# Editing a minibinder against an MPN domain-containing protein

The target is an MPN domain-containing protein from Acidobacteriota.

Target sequence: MKGGCLLRVKELAIIYRTRLDLPAFDAYQSLATPRQAASFLIPILGQEATEVFGIVCLSTKHHFIAWHEVSRGSLDTTVVHPRDVFKAALLVNAACILGTHNHPSGDPIPSPDDLELTRRLAAAGELMGIPLIDHLIIGDGRYYSFKEGGRL

Starting binder: GPLTPQERKNRADGAKIIKQFFREHGAEVAKMSNDEIADFFEAYAKERGMNPKTLKELVDFMKNA

The two are predicted to dock like this:
């Protein structure tokens, strides 16, 4: 950030906040593969004590646009609403998204609720023209990828 | 069941319109409730000839509480 740079007053409620607590990464690195996505997401979610669901908004070349935390605390179908996920994605002009959450237990195997959420988000992505390219579950430094598991 | 070729085209066209809507009106939309967004989008999309079934799907998606 340039010290002393002039900033325009912006009316838009959407702001970006820089996560200085997280490692920097190459702006041009693709996040399209499960391994690339996991390496990016484990530092964000790996130490969370509660369930956190978020999305990574990506460009057409699968480069990072934004991280957006959608919900925090016990996750169920009433807490993650696909319309709010895709409203955020549309507002930042995402080409596609990665969905992700952690299991504080350390076991990244999807639950039945995780399967249903993934189905709903995938269907919403097809409707909006912003595909859900993967859903990663993070547990104890490990991950499960719906794409690798053949469930996406 | 699976979408027909015409249904896939209608959805692709609809996706282009909703993306353009958010690009043109993002600042306004960011301040709106989901119902307000749906109403604004519905008028916008009708003016652009969106397929009625696709429009209903998108509006219902935005209004689903």
């Amino acid at each position: 950030m340039k010290g002393g740079c002039l900033l325009r007053v912006k009316e838009l409620a959407i702001i970006y906040r820089t996560r200085l607590d997280l490692p920097a990464f190459d702006a041009y690195q693709s996040l399209a593969t499960p391994r690339q996505a996991a390496s990016f997401l484990i530092p964000i979610l790996g130490q969370e004590a509660t369930e956190v669901f978020g999305i990574v908004c990506l460009s057409t070349k699968h480069h990072f646009i934004a991280w957006h935390e959608v919900s925090r605390g016990s996750l169920d179908t009433t807490v993650v609403h696909p319309r709010d996920v895709f409203k955020a994605a549309l507002l930042v002009n995402a080409a596609c998204i990665l969905g992700t959450h952690n299991h504080p237990s350390g076991d990244p195997i999807p639950s039945p609720d995780d399967l249903e959420l993934t189905r709903r988000l995938a269907a919403a992505g097809e409707l909006m023209g912003i595909p859900l390219i993967d859903h990663l579950i993070i547990g104890d430094g490990r991950y499960y990828s719906f794409k690798e598991g053949g469930r996406l | 069941g699976p979408l027909t070729p015409q249904e896939r085209k209608n959805r692709a066209d609809g996706a282009k319109i909703i993306k353009q809507f958010f690009r043109e009106h993002g600042a306004e939309v960011a301040k709106m409730s989901n119902d307000e967004i749906a109403d604004f989008f519905e008028a916008y999309a009708k003016e652009r000839g969106m397929n009625p079934k696709t429009l209903k799907e998108l509006v219902d998606f935005m209004k689903n509480a």

All structures and binding outcomes here are computational predictions, and none has been measured.

## 1. R to V at position 11

With R to V at position 11, in the binder's first helix, predicted binding is much weaker. The arginine lies against target L127, whereas valine only grazes target E126 and L127, and binder I37 also loses contact with target K87. Arginine's long aliphatic stem probably supplies a reach that valine lacks. The parent sequence keeps R11.

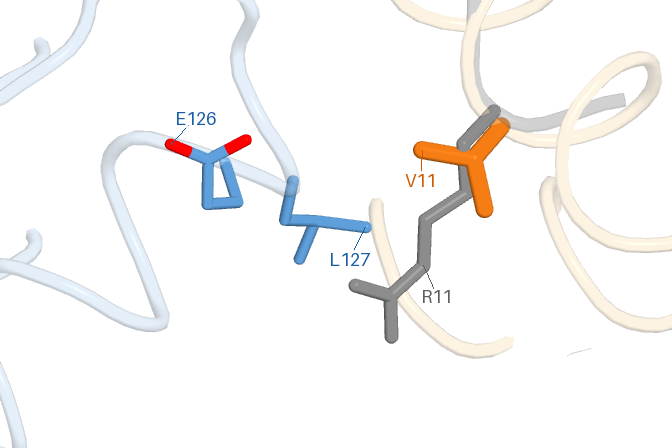
R to V at position 11 beside target E126 and L127, with the old side chain gray, the new one orange and target residues blue. Dashes in these pictures mark polar contacts in a single prediction; some don't hold up in repeat predictions, and the text doesn't count them.

## 2. I to E at position 37

Changing I to E at position 37, in the second helix, leaves the modelled interaction about as strong as before. Packing against target K87 becomes a salt bridge to it, while the bridge between binder K31 and target E11 disappears. The gain and losses may cancel, and the edit is not kept.

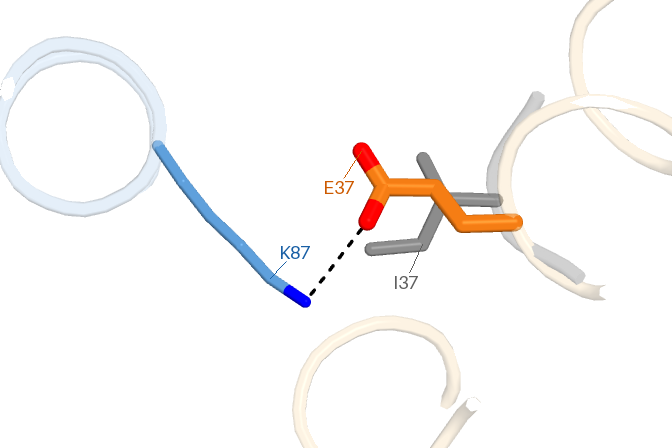
I to E at position 37, with target K87.

## 3. R to S at position 11 and I to L at position 18

This variant combines R to S at position 11 with I to L at position 18, both in the first helix, and comes out behind in the prediction. Serine scarcely reaches target L127, while leucine retains isoleucine's contacts with target L90 and M128. Elsewhere, binder R23 gains a hydrogen bond to target N93, and binder K31 loses its salt bridge. The shortened side chain at 11 is the likelier cause, given the earlier valine, but this pair cannot establish that. The parent sequence stands.

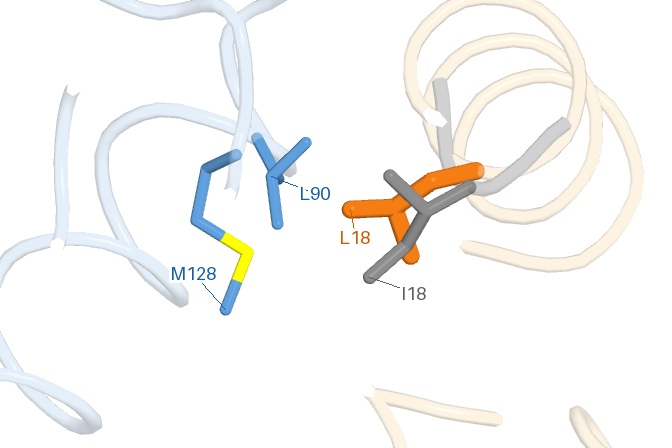
I to L at position 18, with target L90 and M128.

## 4. I to V at position 18 and A to L at position 27

The modelled interface deteriorates sharply with I to V at position 18 and A to L at position 27, both in the first helix. In the parent sequence, I18 rests on target L90 and M128, and A27 has no consistent partner. The variant cannot be placed reliably on the target, so there are no new contacts to interpret. Either the smaller valine or the bulkier leucine could be responsible, and both are dropped.

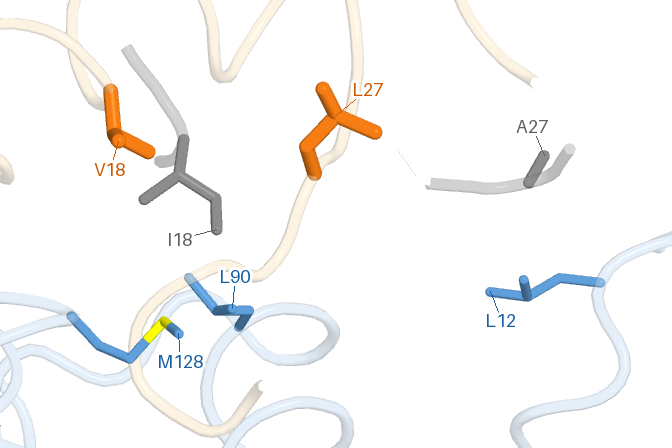
I to V at position 18 and A to L at position 27, overlaid on the parent's pose, with target L12, L90 and M128.

## 5. N to E at position 64 and A to I at position 65

At the binder's C terminus, N to E at position 64 and A to I at position 65 leave predicted binding essentially unchanged. The asparagine only brushes target R83; glutamate forms a salt bridge with it, hydrogen-bonds to target H81 and packs against both. Isoleucine finds no steady partner where alanine skims those same residues. The extra contacts, including a hydrogen bond from binder R23 to target N93, bring no net benefit, and neither edit is retained.

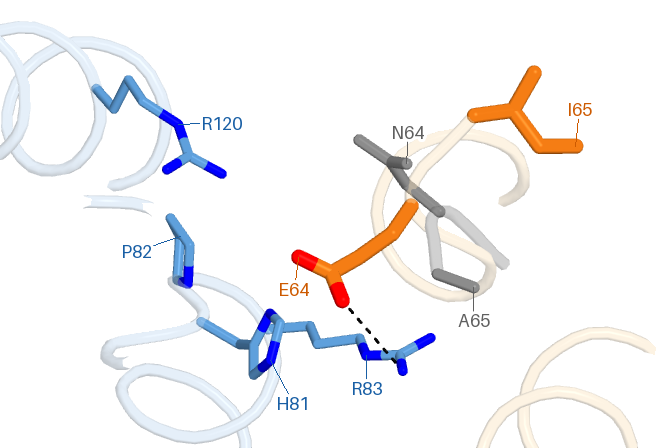
N to E at position 64 and A to I at position 65, with target H81, P82, R83 and R120.

## 6. R to M at position 23

The modelled interaction gets weaker with R to M at position 23, in the first helix. Arginine leans on target N93, but methionine makes no lasting contact. A polar side chain plausibly suits this loop asparagine better, and R23 stays.

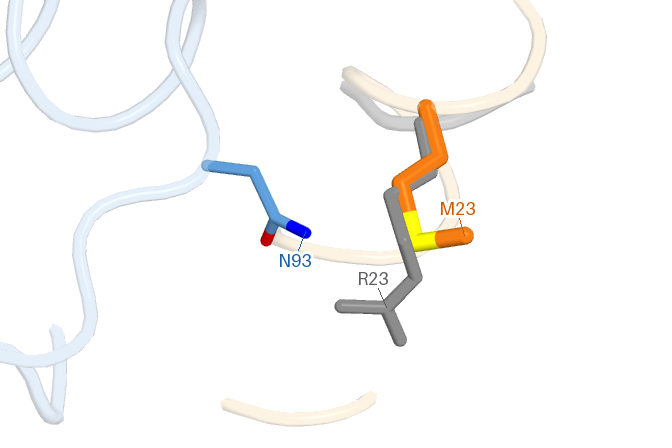
R to M at position 23, with target N93.

## 7. K to M at position 19 and A to E at position 65

Pairing K to M at position 19 with A to E at position 65 makes predicted binding far weaker. From the first helix, the lysine hydrogen-bonds to the backbone of target G129. Methionine cannot donate that bond and settles against target I130. The terminal glutamate gains a salt bridge to target R120, while binder E57 meets target L127 and binder L58 leaves target M128. The lost hydrogen bond is a reasonable suspect, though its effect is not isolated. Both edits are discarded.

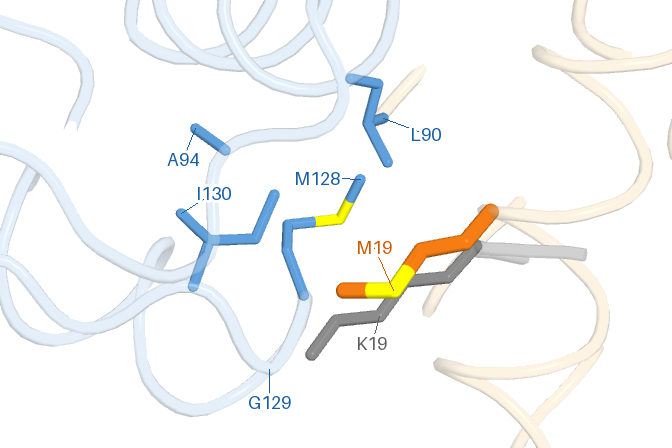
K to M at position 19, with target L90, A94, M128, G129 and I130.

## 8. N to D at position 34

N to D at position 34, in the second helix, comes out level in the prediction. Aspartate keeps the packing against target R83 and adds salt bridges to target R83 and K87. However, it also sits near the negatively charged target D84, and binder I37 loses its packing. These costs may offset the attraction, and the parent sequence is unchanged.

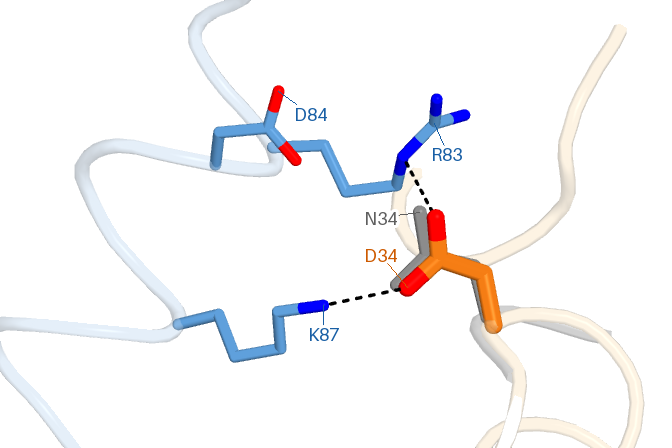
N to D at position 34, with target R83, D84 and K87.

## 9. F to M at position 22

With F to M at position 22, in the first helix, the variant falls far behind in the prediction. Phenylalanine covers target L90 and L91, and with methionine no dependable binding arrangement emerges. These leucines may need a broad, rigid ring that a flexible chain cannot replace. F22 stays in the binder.

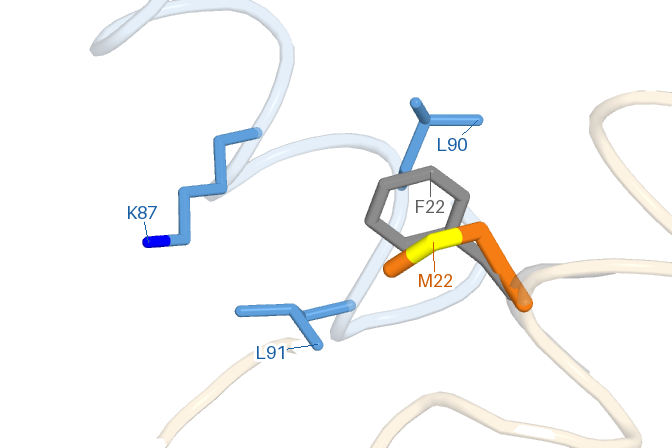
F to M at position 22, with target K87, L90 and L91.

## 10. I to L at position 18

On its own, I to L at position 18 makes predicted binding stronger. Both isomers contact target L90 and M128, so the gain may come from how leucine's branching fits between them. The third helix also adjusts, with binder E57 gaining contact with target L127 and binder L58 losing target M128. L18 enters the parent sequence, and the result points to serine as the liability in variant 3.

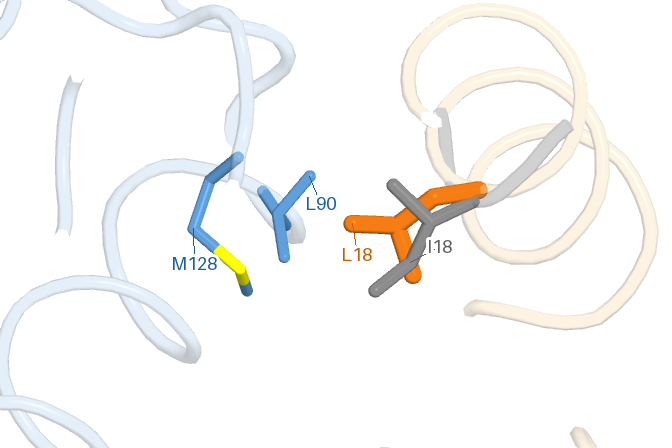
I to L at position 18, with target L90 and M128.

## 11. E to V at position 57

The modelled interface deteriorates on changing E to V at position 57, in the third helix. Valine still touches target L127, but binder F61 loses its contact with target F86. A β-branched residue is less comfortable in a helix and may disturb the seating of F61 one turn away. The glutamate is kept.

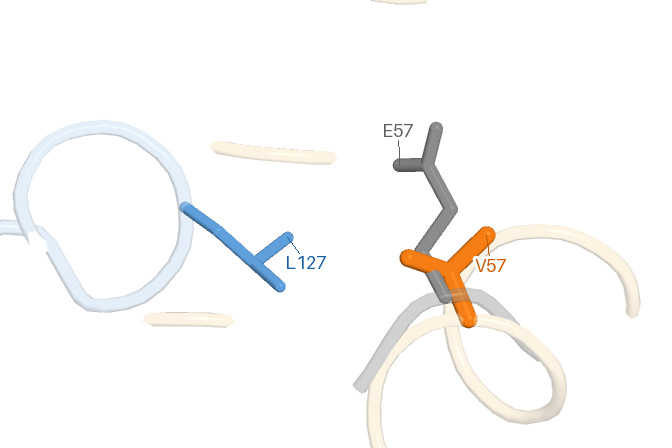
E to V at position 57, with target L127.

## 12. F to Y at position 22

F to Y at position 22 makes little difference to predicted binding. Tyrosine covers target L90 and L91 as phenylalanine does, although binder A30 loses contact with target I14. Set beside the methionine result, this suggests that the ring matters and the hydroxyl is merely tolerated. The parent sequence retains phenylalanine.

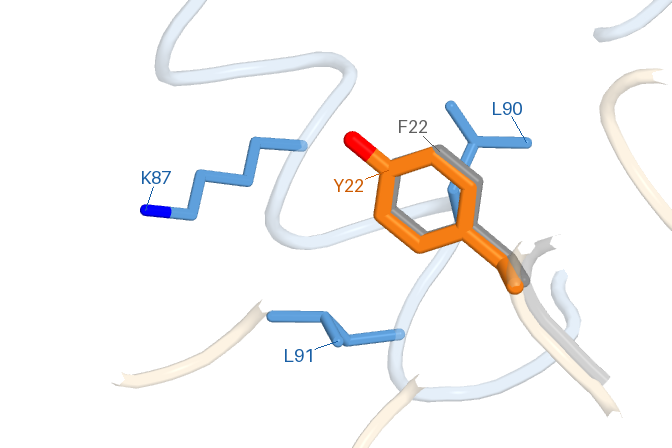
F to Y at position 22, with target K87, L90 and L91.

## 13. L to M at position 18 and M to Y at position 32

With L to M at position 18 and M to Y at position 32, the modelled interaction gets much weaker. The new methionine still meets target L90 and M128. In the loop after the binder's first helix, however, the backbone hydrogen bond from M32 to target K87 gives way to a glancing contact, and binder R11 comes off target L127. Tyrosine may displace the loop, or methionine may fit less well at 18. The effects cannot be separated, and neither edit is kept.

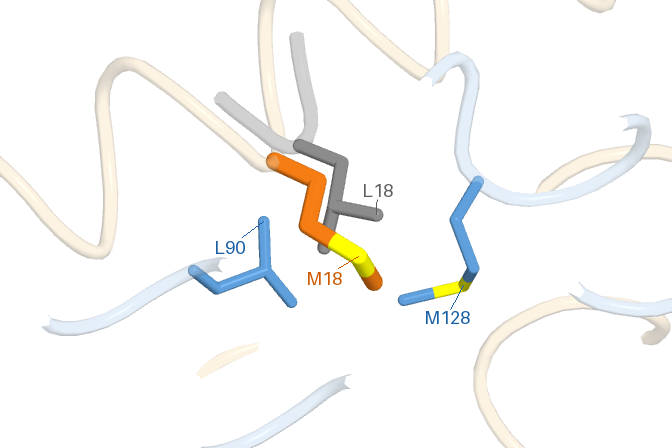
L to M at position 18, with target L90 and M128.

## 14. K to D at position 56

Predicted binding holds steady with K to D at position 56, in the third helix. Neither residue engages the target consistently, which probably explains why even a charge reversal matters so little. The edit is not carried forward.

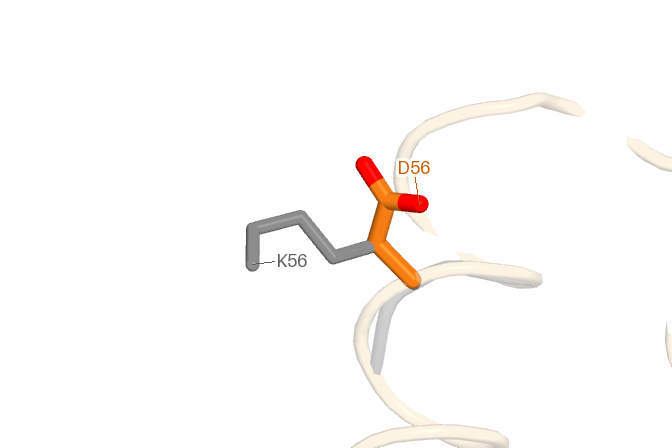
K to D at position 56, with no target residue near enough to draw.

## 15. A to S at position 65

The modelled interface improves with A to S at position 65. Alanine only skims target H81, P82, R83 and R120. Serine nestles against P82, hydrogen-bonds to the backbone of R83 and uses its own backbone to bond to H81. A small hydroxyl-bearing residue seems well suited to securing the binder's tail at the start of this target helix. S65 joins the parent sequence.

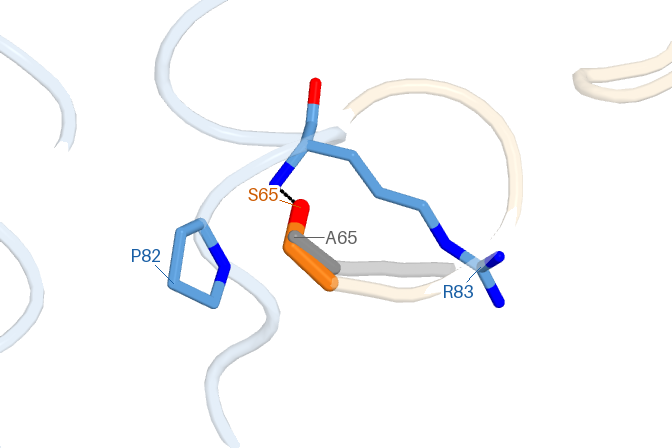
A to S at position 65, with target P82 and R83.

## 16. K to V at position 19

After K to V at position 19, predicted binding is much weaker. Lysine bonds to the backbone of target G129 and lies along target I130; valine does neither, and only brushes target L90 and N93. Binder A30 also loses target I14. This single edit strengthens the inference from variant 7 that the position needs both length and a hydrogen-bond donor. The lysine stays.

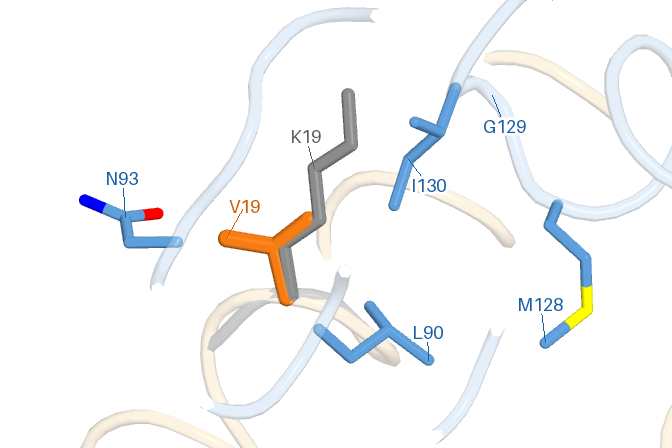
K to V at position 19, with target L90, N93, M128, G129 and I130.

## 17. G to R at position 26 and N to H at position 34

Together, G to R at position 26 and N to H at position 34 come out ahead in the prediction. In the first helix, glycine hardly reaches target I14 and L91, whereas arginine packs against L91 and hydrogen-bonds to its backbone. Histidine keeps asparagine's contact with target R83, extends to target D84 and K87, and hydrogen-bonds to D84, the residue whose charge opposed the earlier aspartate. Either edit or both could account for the gain, and both are kept.

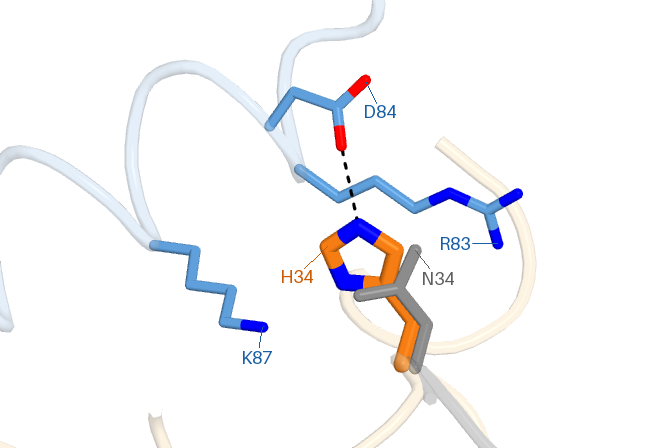
N to H at position 34, with target R83, D84 and K87.

## What this target wants from a binder

The best design is variant 17, which carries L18, R26, H34 and S65 and has far stronger predicted binding than the starting binder, with a confidently modelled interface.

Final sequence: GPLTPQERKNRADGAKILKQFFREHRAEVAKMSHDEIADFFEAYAKERGMNPKTLKELVDFMKNS

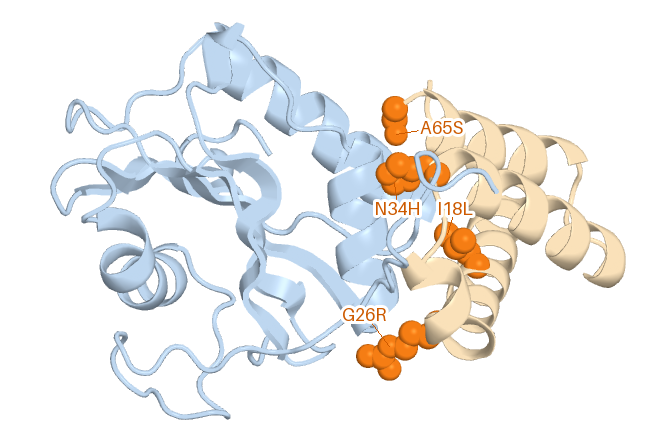
The whole final complex, with the target pale blue, the binder pale orange and side chains that differ from the start as orange spheres.

The predictions favor a well-fitted hydrophobic center over target L90, L91, L127 and M128. On the binder, that means leucine at 18 and an aromatic ring at 22. Binder F61, never edited, also spans target P82, R83, F86, A124, L127 and M128.

Around that center, they favor long polar side chains on the binder: R11 and E57 against target L127, and K19 reaching the backbone of target G129. At the edges, they favor serine at 65 beside target P82 and R83, and the binder pair R26 and H34, which hydrogen-bond to target L91 and D84 respectively.

They argue against short residues at binder position 11, valine at 19 or 57, and methionine at 22 or 23. Added salt bridges are no shortcut either, since none of the variants that gain one comes out ahead in the prediction.